# Side-chain changes in a minibinder against an F5/8 type C domain

The target is an F5/8 type C domain-containing protein from Scleractinia.

Target sequence: MLLVSEFPALGVEKQLITDTQMTASSKADLPKLNASSGRLNFNSAWCSANSNELPLFLQIDLHEIHIITAVATQPRHSNIGNVQSVTKYNLNYSEDGANWRIYQHNGKDKKFLGNLVEDIATKTHLPIPVKARLIRFLPLGMMSSTCMRVEVYGEKSSTESTGKWSSKK

Starting minibinder sequence: VEDDDDDDVEEAIRFLLEFAFDDDDLDEVKEQLREVIRALRAMAASSSSSASRRRRRRRAQKLQRALRIILEYIENKRGGRRRD

The two are predicted to dock like this:
């Protein structure tokens, strides 16, 4: 467990994951609230068009299979001190874009705690890492508006042998 | 200003209570609440003097106290029945 908890960010914040790799179910009718605005520590956020619209998601296509170890979320940036955030969410993931699974823990869809305080990013480790090319954040609750900024952590699947020392064994 | 801080913090505390006690997996709830505490501590360690950052720091401190109380309550609930 401790041996695999410190994997790097995959690059949403640093724009290594490009704008075209980020999509969403919808966006609010205001500029700069589209999916690619949903990057950790950026000035805006992804905001959905309607909190009652289902299914809502923000999706990241990594283009290659990765081992996903953690995610981070953050409210929309605000200069006036209000909190516009996803407060609780599921994760959906896929290796091919066609066959999707909801992340489960102990036989139940895992409810990830989102954000309740302005500007603070919260990182949550996946109890059991998963292989995925695509990841969706699926909002389940909000404060004020369904908005989020995100990051994903892990590494390309070639590190599946992490925790094994040598082939001579 | 202070009334705004109390309203936001109280709403967050209410949500944390609902989140903590709507889930049967108390070990998972505790882990997620600890991650929130870690994030609040990292933010509080920032050396900023702006008024908005002082307000955020005050809110973070109030939430950290509430989270500690919630975690203690979860531990007492486990100790009163069984250990998870």

Every structure and binding outcome here comes from prediction, and none has been measured.

## Helix 3 and the start of helix 2

The first mutant, A66Q, is computed to be highly unfavorable relative to the starting design. Binder Ala66, in helix 3, makes no persistent contact with the target, yet with glutamine there the binder can no longer be placed reliably. The contacts do not explain this result. The starting design remains the parent sequence, on which the next change is made and against which it is judged.

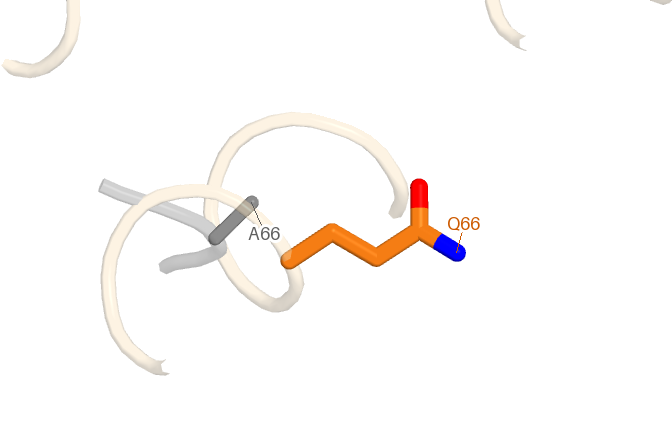
A66Q is shown with no target residue near enough to draw; close-ups use gray for the old side chain, orange for the new one and blue for target residues. Dashes in these pictures mark polar contacts in a single prediction; some don't hold up in repeat predictions, and the text doesn't count them.

Q32V, in helix 2, is predicted to weaken binding and is not kept. Binder Gln32 lies against target Leu113 and hydrogen-bonds to the backbone of target Lys111 and Leu113. Valine preserves the nonpolar contact, but its short side chain has no amide, and the missing hydrogen bonds are the likely cost.

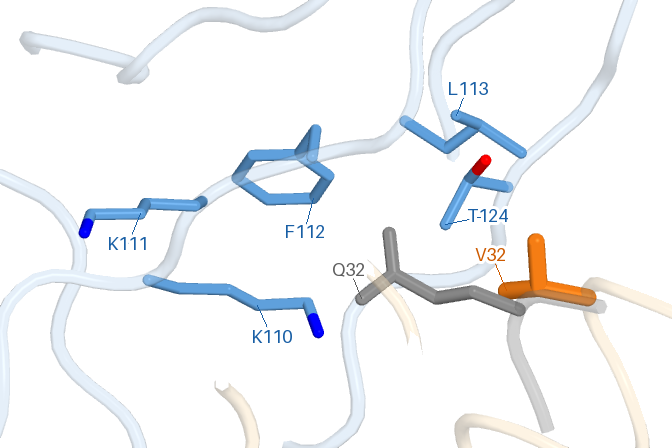
Q32V is shown with target Lys110, Lys111, Phe112, Leu113 and Thr124.

With E28Q, one turn earlier in the same helix, predicted binding is stronger. Binder Glu28 forms a salt bridge with target Lys110 and rests against target Pro127. Glutamine holds the lysine through a hydrogen bond, keeps the proline contact and adds one with target His105. Elsewhere, binder Phe15 gains contact with target Lys88. A neutral amide may settle between these residues more easily than a carboxylate, which is costly to remove from water. E28Q enters the parent sequence.

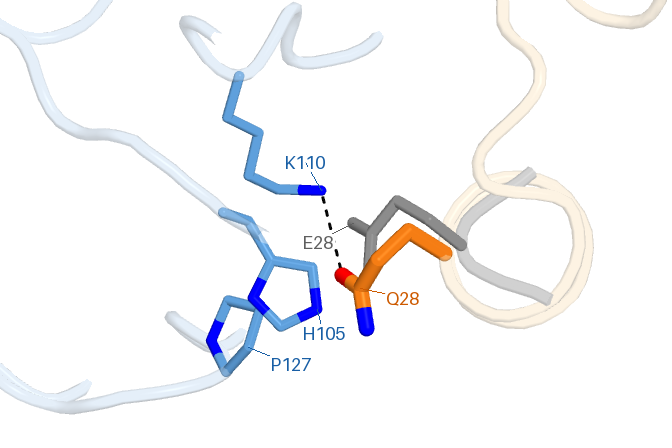
E28Q is shown with target His105, Lys110 and Pro127.

On this new parent, A66Q is disfavored by the calculation and is set aside. Neither side chain at position 66 engages the target consistently. However, binder Glu11 loses contact with target Met143, and binder Gln32 loses its hydrogen bond to the backbone of target Lys111. The effect appears indirect, perhaps transmitted through the arrangement of the helices.

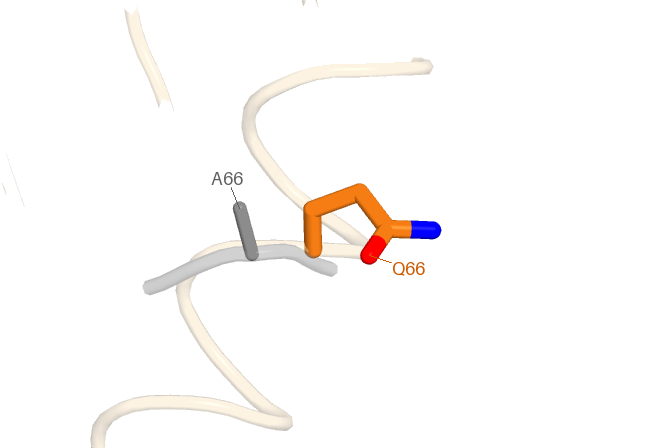
A66Q is shown with no target residue within drawing range.

## The middle of helix 2

Computed binding goes down sharply with E35P. Binder Glu35 only grazes target Thr122, Lys123 and His125. Proline sits against Thr122, but binder Ala12, Gln28 and Leu40 lose their respective contacts with target Leu116, Pro127 and Ile120. Proline lacks the backbone NH needed for helical hydrogen bonding, so a distorted helix could account for these scattered losses. The parent sequence stands.

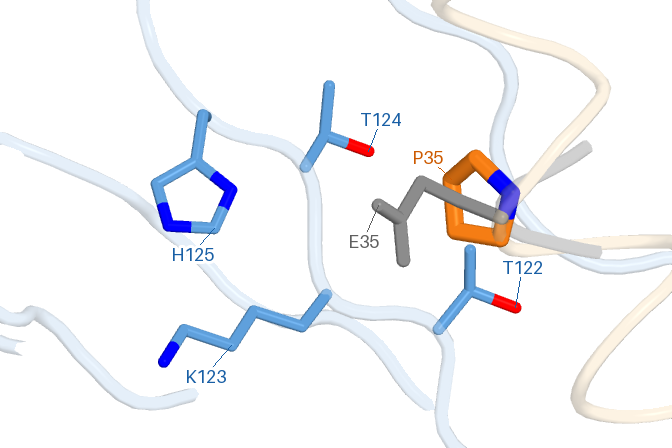
E35P is shown beside target Thr122, Lys123, Thr124 and His125.

The mutant A39Y has much weaker predicted binding and is discarded. Binder Ala39 lies just within reach of target Ile120 and Ala121, whereas tyrosine presses against target Val117, Glu118 and Ile120. The binder shifts, and its Asp24 and Asp25 lose their links to target Lys108 and Asn106. New polar contacts form, including a salt bridge from Asp25 to target Lys110, but apparently do not compensate. The ring is probably too large for the original fit, however many neighbors it touches.

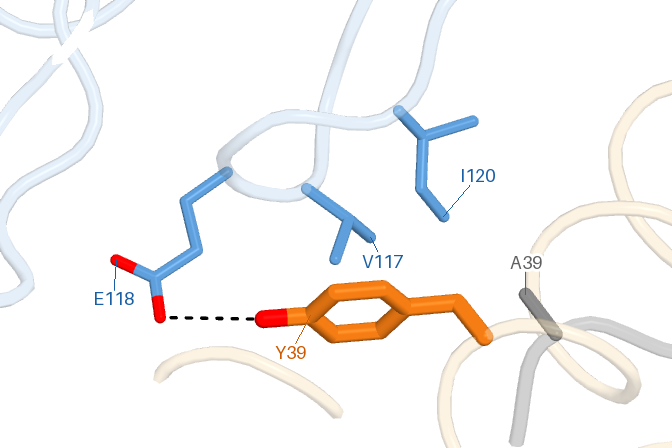
A39Y is shown with target Val117, Glu118 and Ile120, with the old binder superimposed on the new pose.

## The adjoining faces of helices 1 and 2

L16F, in helix 1, is strongly disfavored by the calculation. Binder Leu16 touches both Leu113 and Leu116 of the target, while phenylalanine touches only Leu113. Polar contacts also rearrange: binder Gln32 trades its hydrogen bond to the backbone of target Lys111 for one to target Thr124, and binder Asp25 releases target Asn106. Both side chains are hydrophobic, so size and shape seem to decide the matter. Leucine stays.

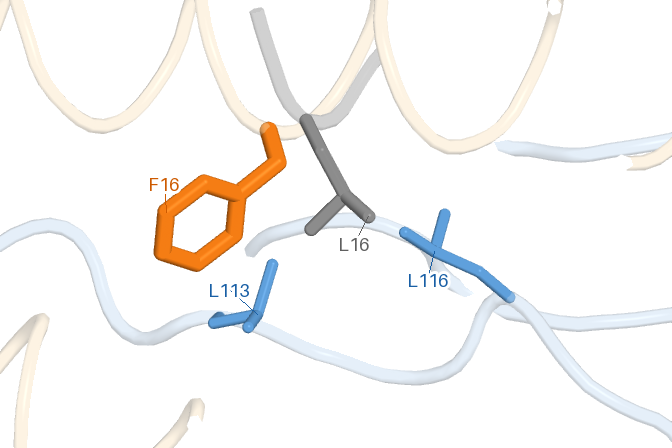
L16F is shown with target Leu113 and Leu116.

The double change D8E+L40V is predicted to strengthen binding. In helix 1, binder Asp8 only brushes target Gly81 and Met143. Glutamate, longer by one methylene group, lies against target Asn82 and hydrogen-bonds to the backbone of target Val83. In helix 2, binder Leu40 contacts target Val117 and Ile120, whereas the smaller valine scarcely reaches Val117.

Other contacts adjust as well. Binder Ala39 and Ala42 now meet target Ile120, and binder Ala12 exchanges target Leu116 for Met143, while binder Leu16 and Phe19 lose target Leu113 and Phe112, respectively. Longer reach at position 8 and closer seating of helix 2 are both plausible benefits, but neither change is tested alone. Both join the parent sequence.

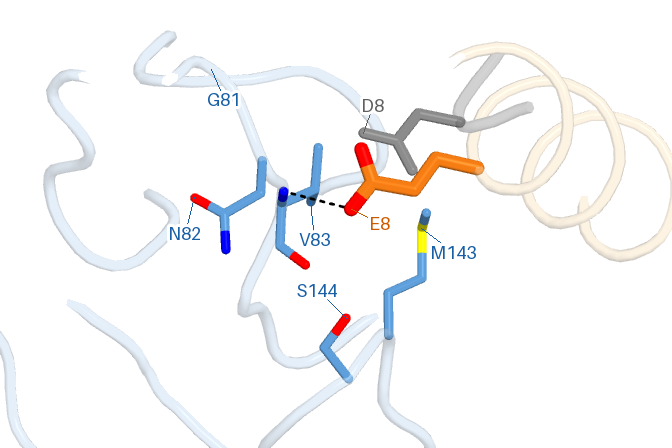
D8E is shown with target Gly81, Asn82, Val83, Met143 and Ser144.

For F19N+V40W, computed binding goes down steeply, and neither change is retained. In the parent, binder Phe19 rests on target Lys88 and Leu113, and binder Val40 has only marginal contact with target Val117. The mutant yields no dependable model of the complex. Removing an aromatic contact from helix 1, crowding helix 2 with tryptophan, or both could be responsible.

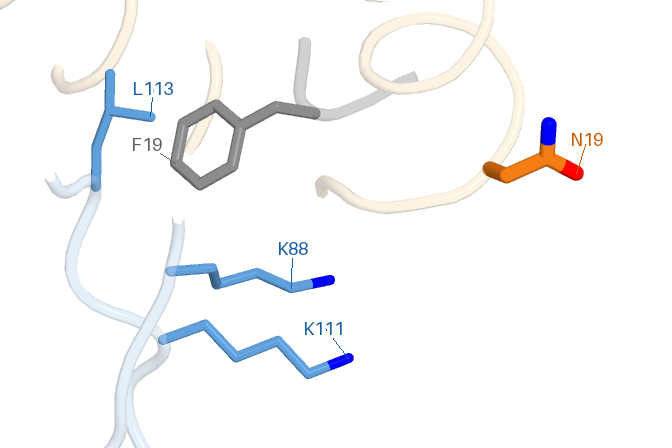
F19N is shown with target Lys88, Lys111 and Leu113, with the mutant superimposed on the parent's pose.

A39G is computed to be unfavorable, so alanine remains. The methyl group of binder Ala39 now sits against target Ile120, which glycine hardly reaches. Binder Ala42 also loses Ile120, and binder Phe19 loses target Lys88. Glycine probably costs both nonpolar contact and helix stability. Together with the tyrosine result, this suggests that position 39 suits a small side chain.

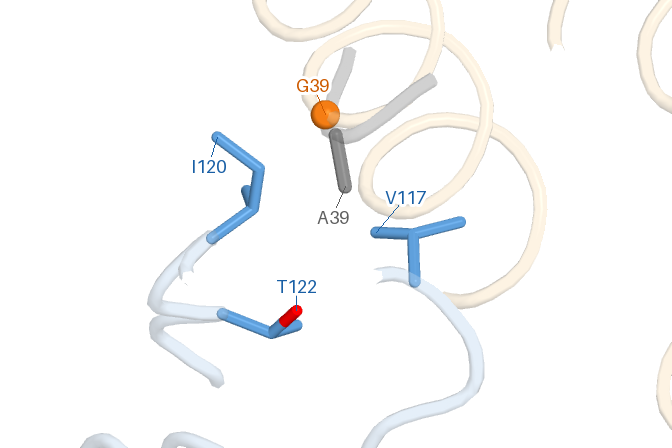
A39G is shown with target Val117, Ile120 and Thr122.

Predicted binding is far weaker for E35A+A39G, and the parent sequence is unchanged. Binder Glu35 lies against target Thr122 in this parent, but alanine only skims Thr122 and Lys123. Binder Gly39 again makes little contact with target Ile120. Although binder Val40 gains Ile120, binder Ala42 loses it, and binder Met43 leaves target Val117 and Glu118. Because A39G alone costs less on the same parent, shortening residue 35 appears to add to the penalty.

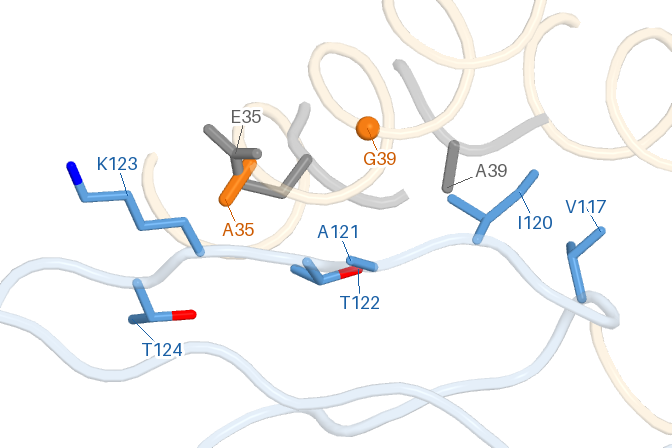
E35A+A39G is shown with target Val117, Ile120, Ala121, Thr122, Lys123 and Thr124.

In helix 1, F15I is favored by the calculation. Binder Phe15 contacts target Thr87, Lys88, Leu113 and Leu116. Isoleucine keeps Thr87 and Leu116, gives up the others and reaches target Met143. Binder Glu8 also gains Met143, while binder Phe19 loses target Lys88. A compact, branched side chain may let this part of the helix fit more closely against the methionine. F15I is carried into the parent sequence.

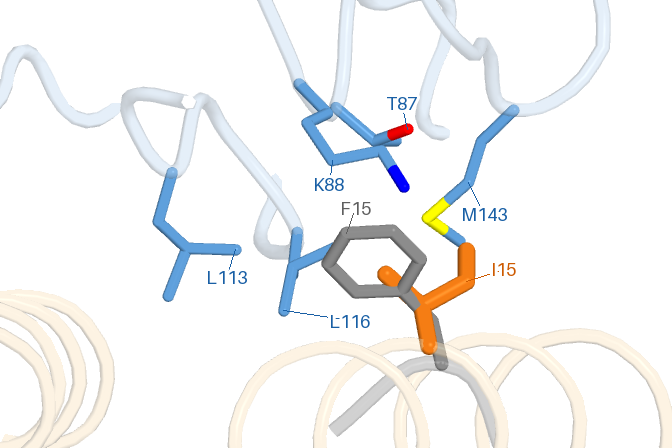
F15I is shown with target Thr87, Lys88, Leu113, Leu116 and Met143.

## Helix 3 and the backbone contact of helix 2

R56W is predicted to weaken binding greatly and is dropped. Arginine and tryptophan at this helix 3 position both lie against target Glu118, but the mutant binds in a shifted pose. Some nonpolar contacts return along helix 1, while binder Asp22 and Asp24 lose their salt bridges to target Lys111 and Lys108, and binder Glu8 loses target Met143. A flexible, positive side chain probably suits the acidic Glu118 better than a rigid, neutral ring.

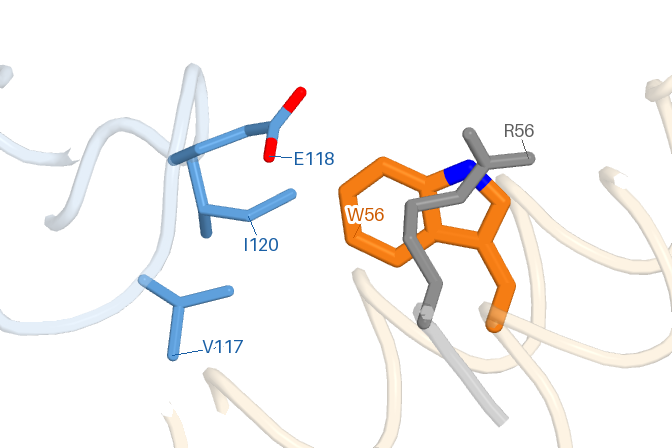
R56W is shown with target Val117, Glu118 and Ile120.

The pair A66Q+G80K is computed to be very unfavorable and is not adopted. Neither binder position 66 nor position 80, in a loop, has a lasting target contact before or after the change. Even so, the pose moves. Binder Glu18 gains a salt bridge to target Lys111, but binder Ile15, Asp24 and Asp25 lose target Met143, Lys108 and His105, respectively. Local contacts offer no explanation. A66Q is suspect from its earlier results, although its share here cannot be separated from that of G80K.

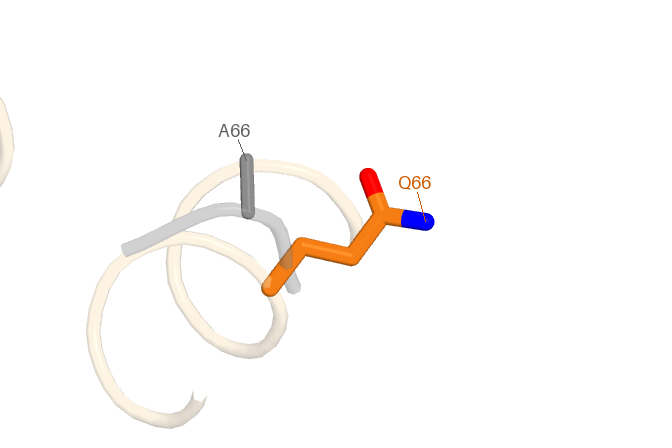
A66Q is shown with the old binder superimposed on the new pose and no target residue near enough to draw.

When Q32V is made on the current parent, computed binding goes down by a wide margin. Binder Gln32 hydrogen-bonds to the backbone of target Leu113 and touches both Leu113 and Thr124. Valine retains only the nonpolar contact with Leu113. The binder shifts, bringing its Phe19 against target Lys88, Lys111 and Phe112, but separating its Asp24, Asp25 and Gln28 from target Lys108, Asn106 and Pro127. The glutamine amide seems to help hold this region in place, and it is kept.

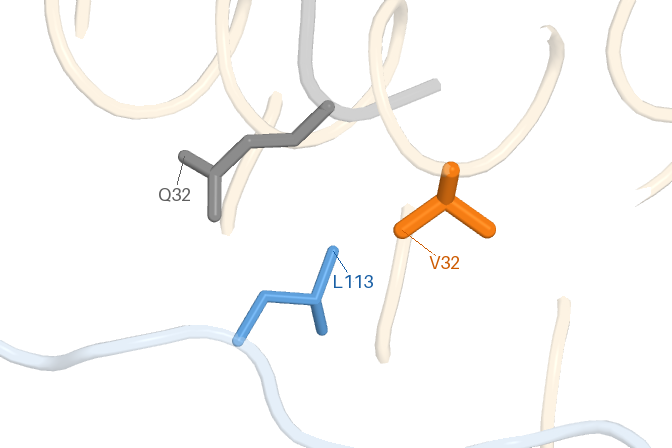
Q32V is shown with target Leu113, with the old binder superimposed on the new pose.

## The interface as a whole

The best design carries D8E+F15I+E28Q+L40V, and its predicted binding is far stronger than that of the starting design, with a confidently modelled interface.

Final sequence: VEDDDDDEVEEAIRILLEFAFDDDDLDQVKEQLREVIRAVRAMAASSSSSASRRRRRRRAQKLQRALRIILEYIENKRGGRRRD

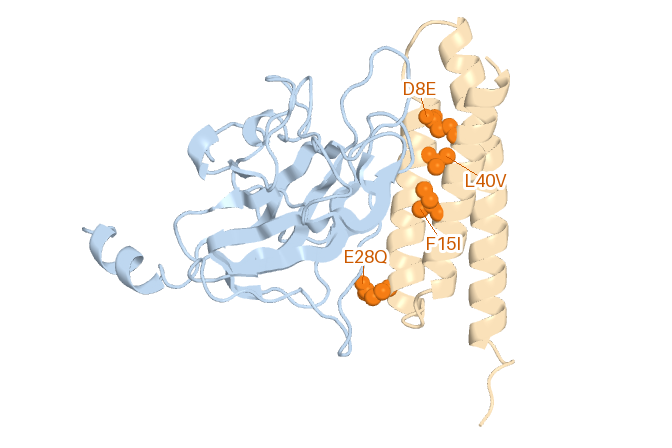
The final complex is shown with the target in pale blue, the binder in pale orange and the side chains that differ from the start as orange spheres.

On helix 1, the predictions favor medium-sized aliphatic side chains over phenylalanine at positions 15 and 16. Binder Ile15 covers target Thr87, Leu116 and Met143, and binder Leu16 adjoins Leu116. Nearby, binder Phe19 and Val36 cover target Leu113. Opposite target Ile120, alanine at position 39 is preferred to both glycine and tyrosine. Binder Glu8, which reaches the backbone of target Val83, and the smaller Val40 are supported only as a pair.

Among polar contacts, the calculation favors glutamine at position 28, facing target His105 and Lys110, and at position 32, bonded to the backbone of target Leu113. The final model also matches charges: binder Asp22 and Asp24 meet target Lys111 and Lys108, while binder Arg55, Arg56 and Arg59 gather around target Glu118.

The predictions argue against proline at position 35, and probably alanine too, against valine at 32 and tryptophan at 56, and against glutamine at 66, even though that position makes no steady contact with the target. Every mutant described as shifting the pose loses the salt bridge from binder Asp24 to target Lys108 and has much weaker predicted binding, so the favored changes are modest ones that refine the fit while keeping the binder in place.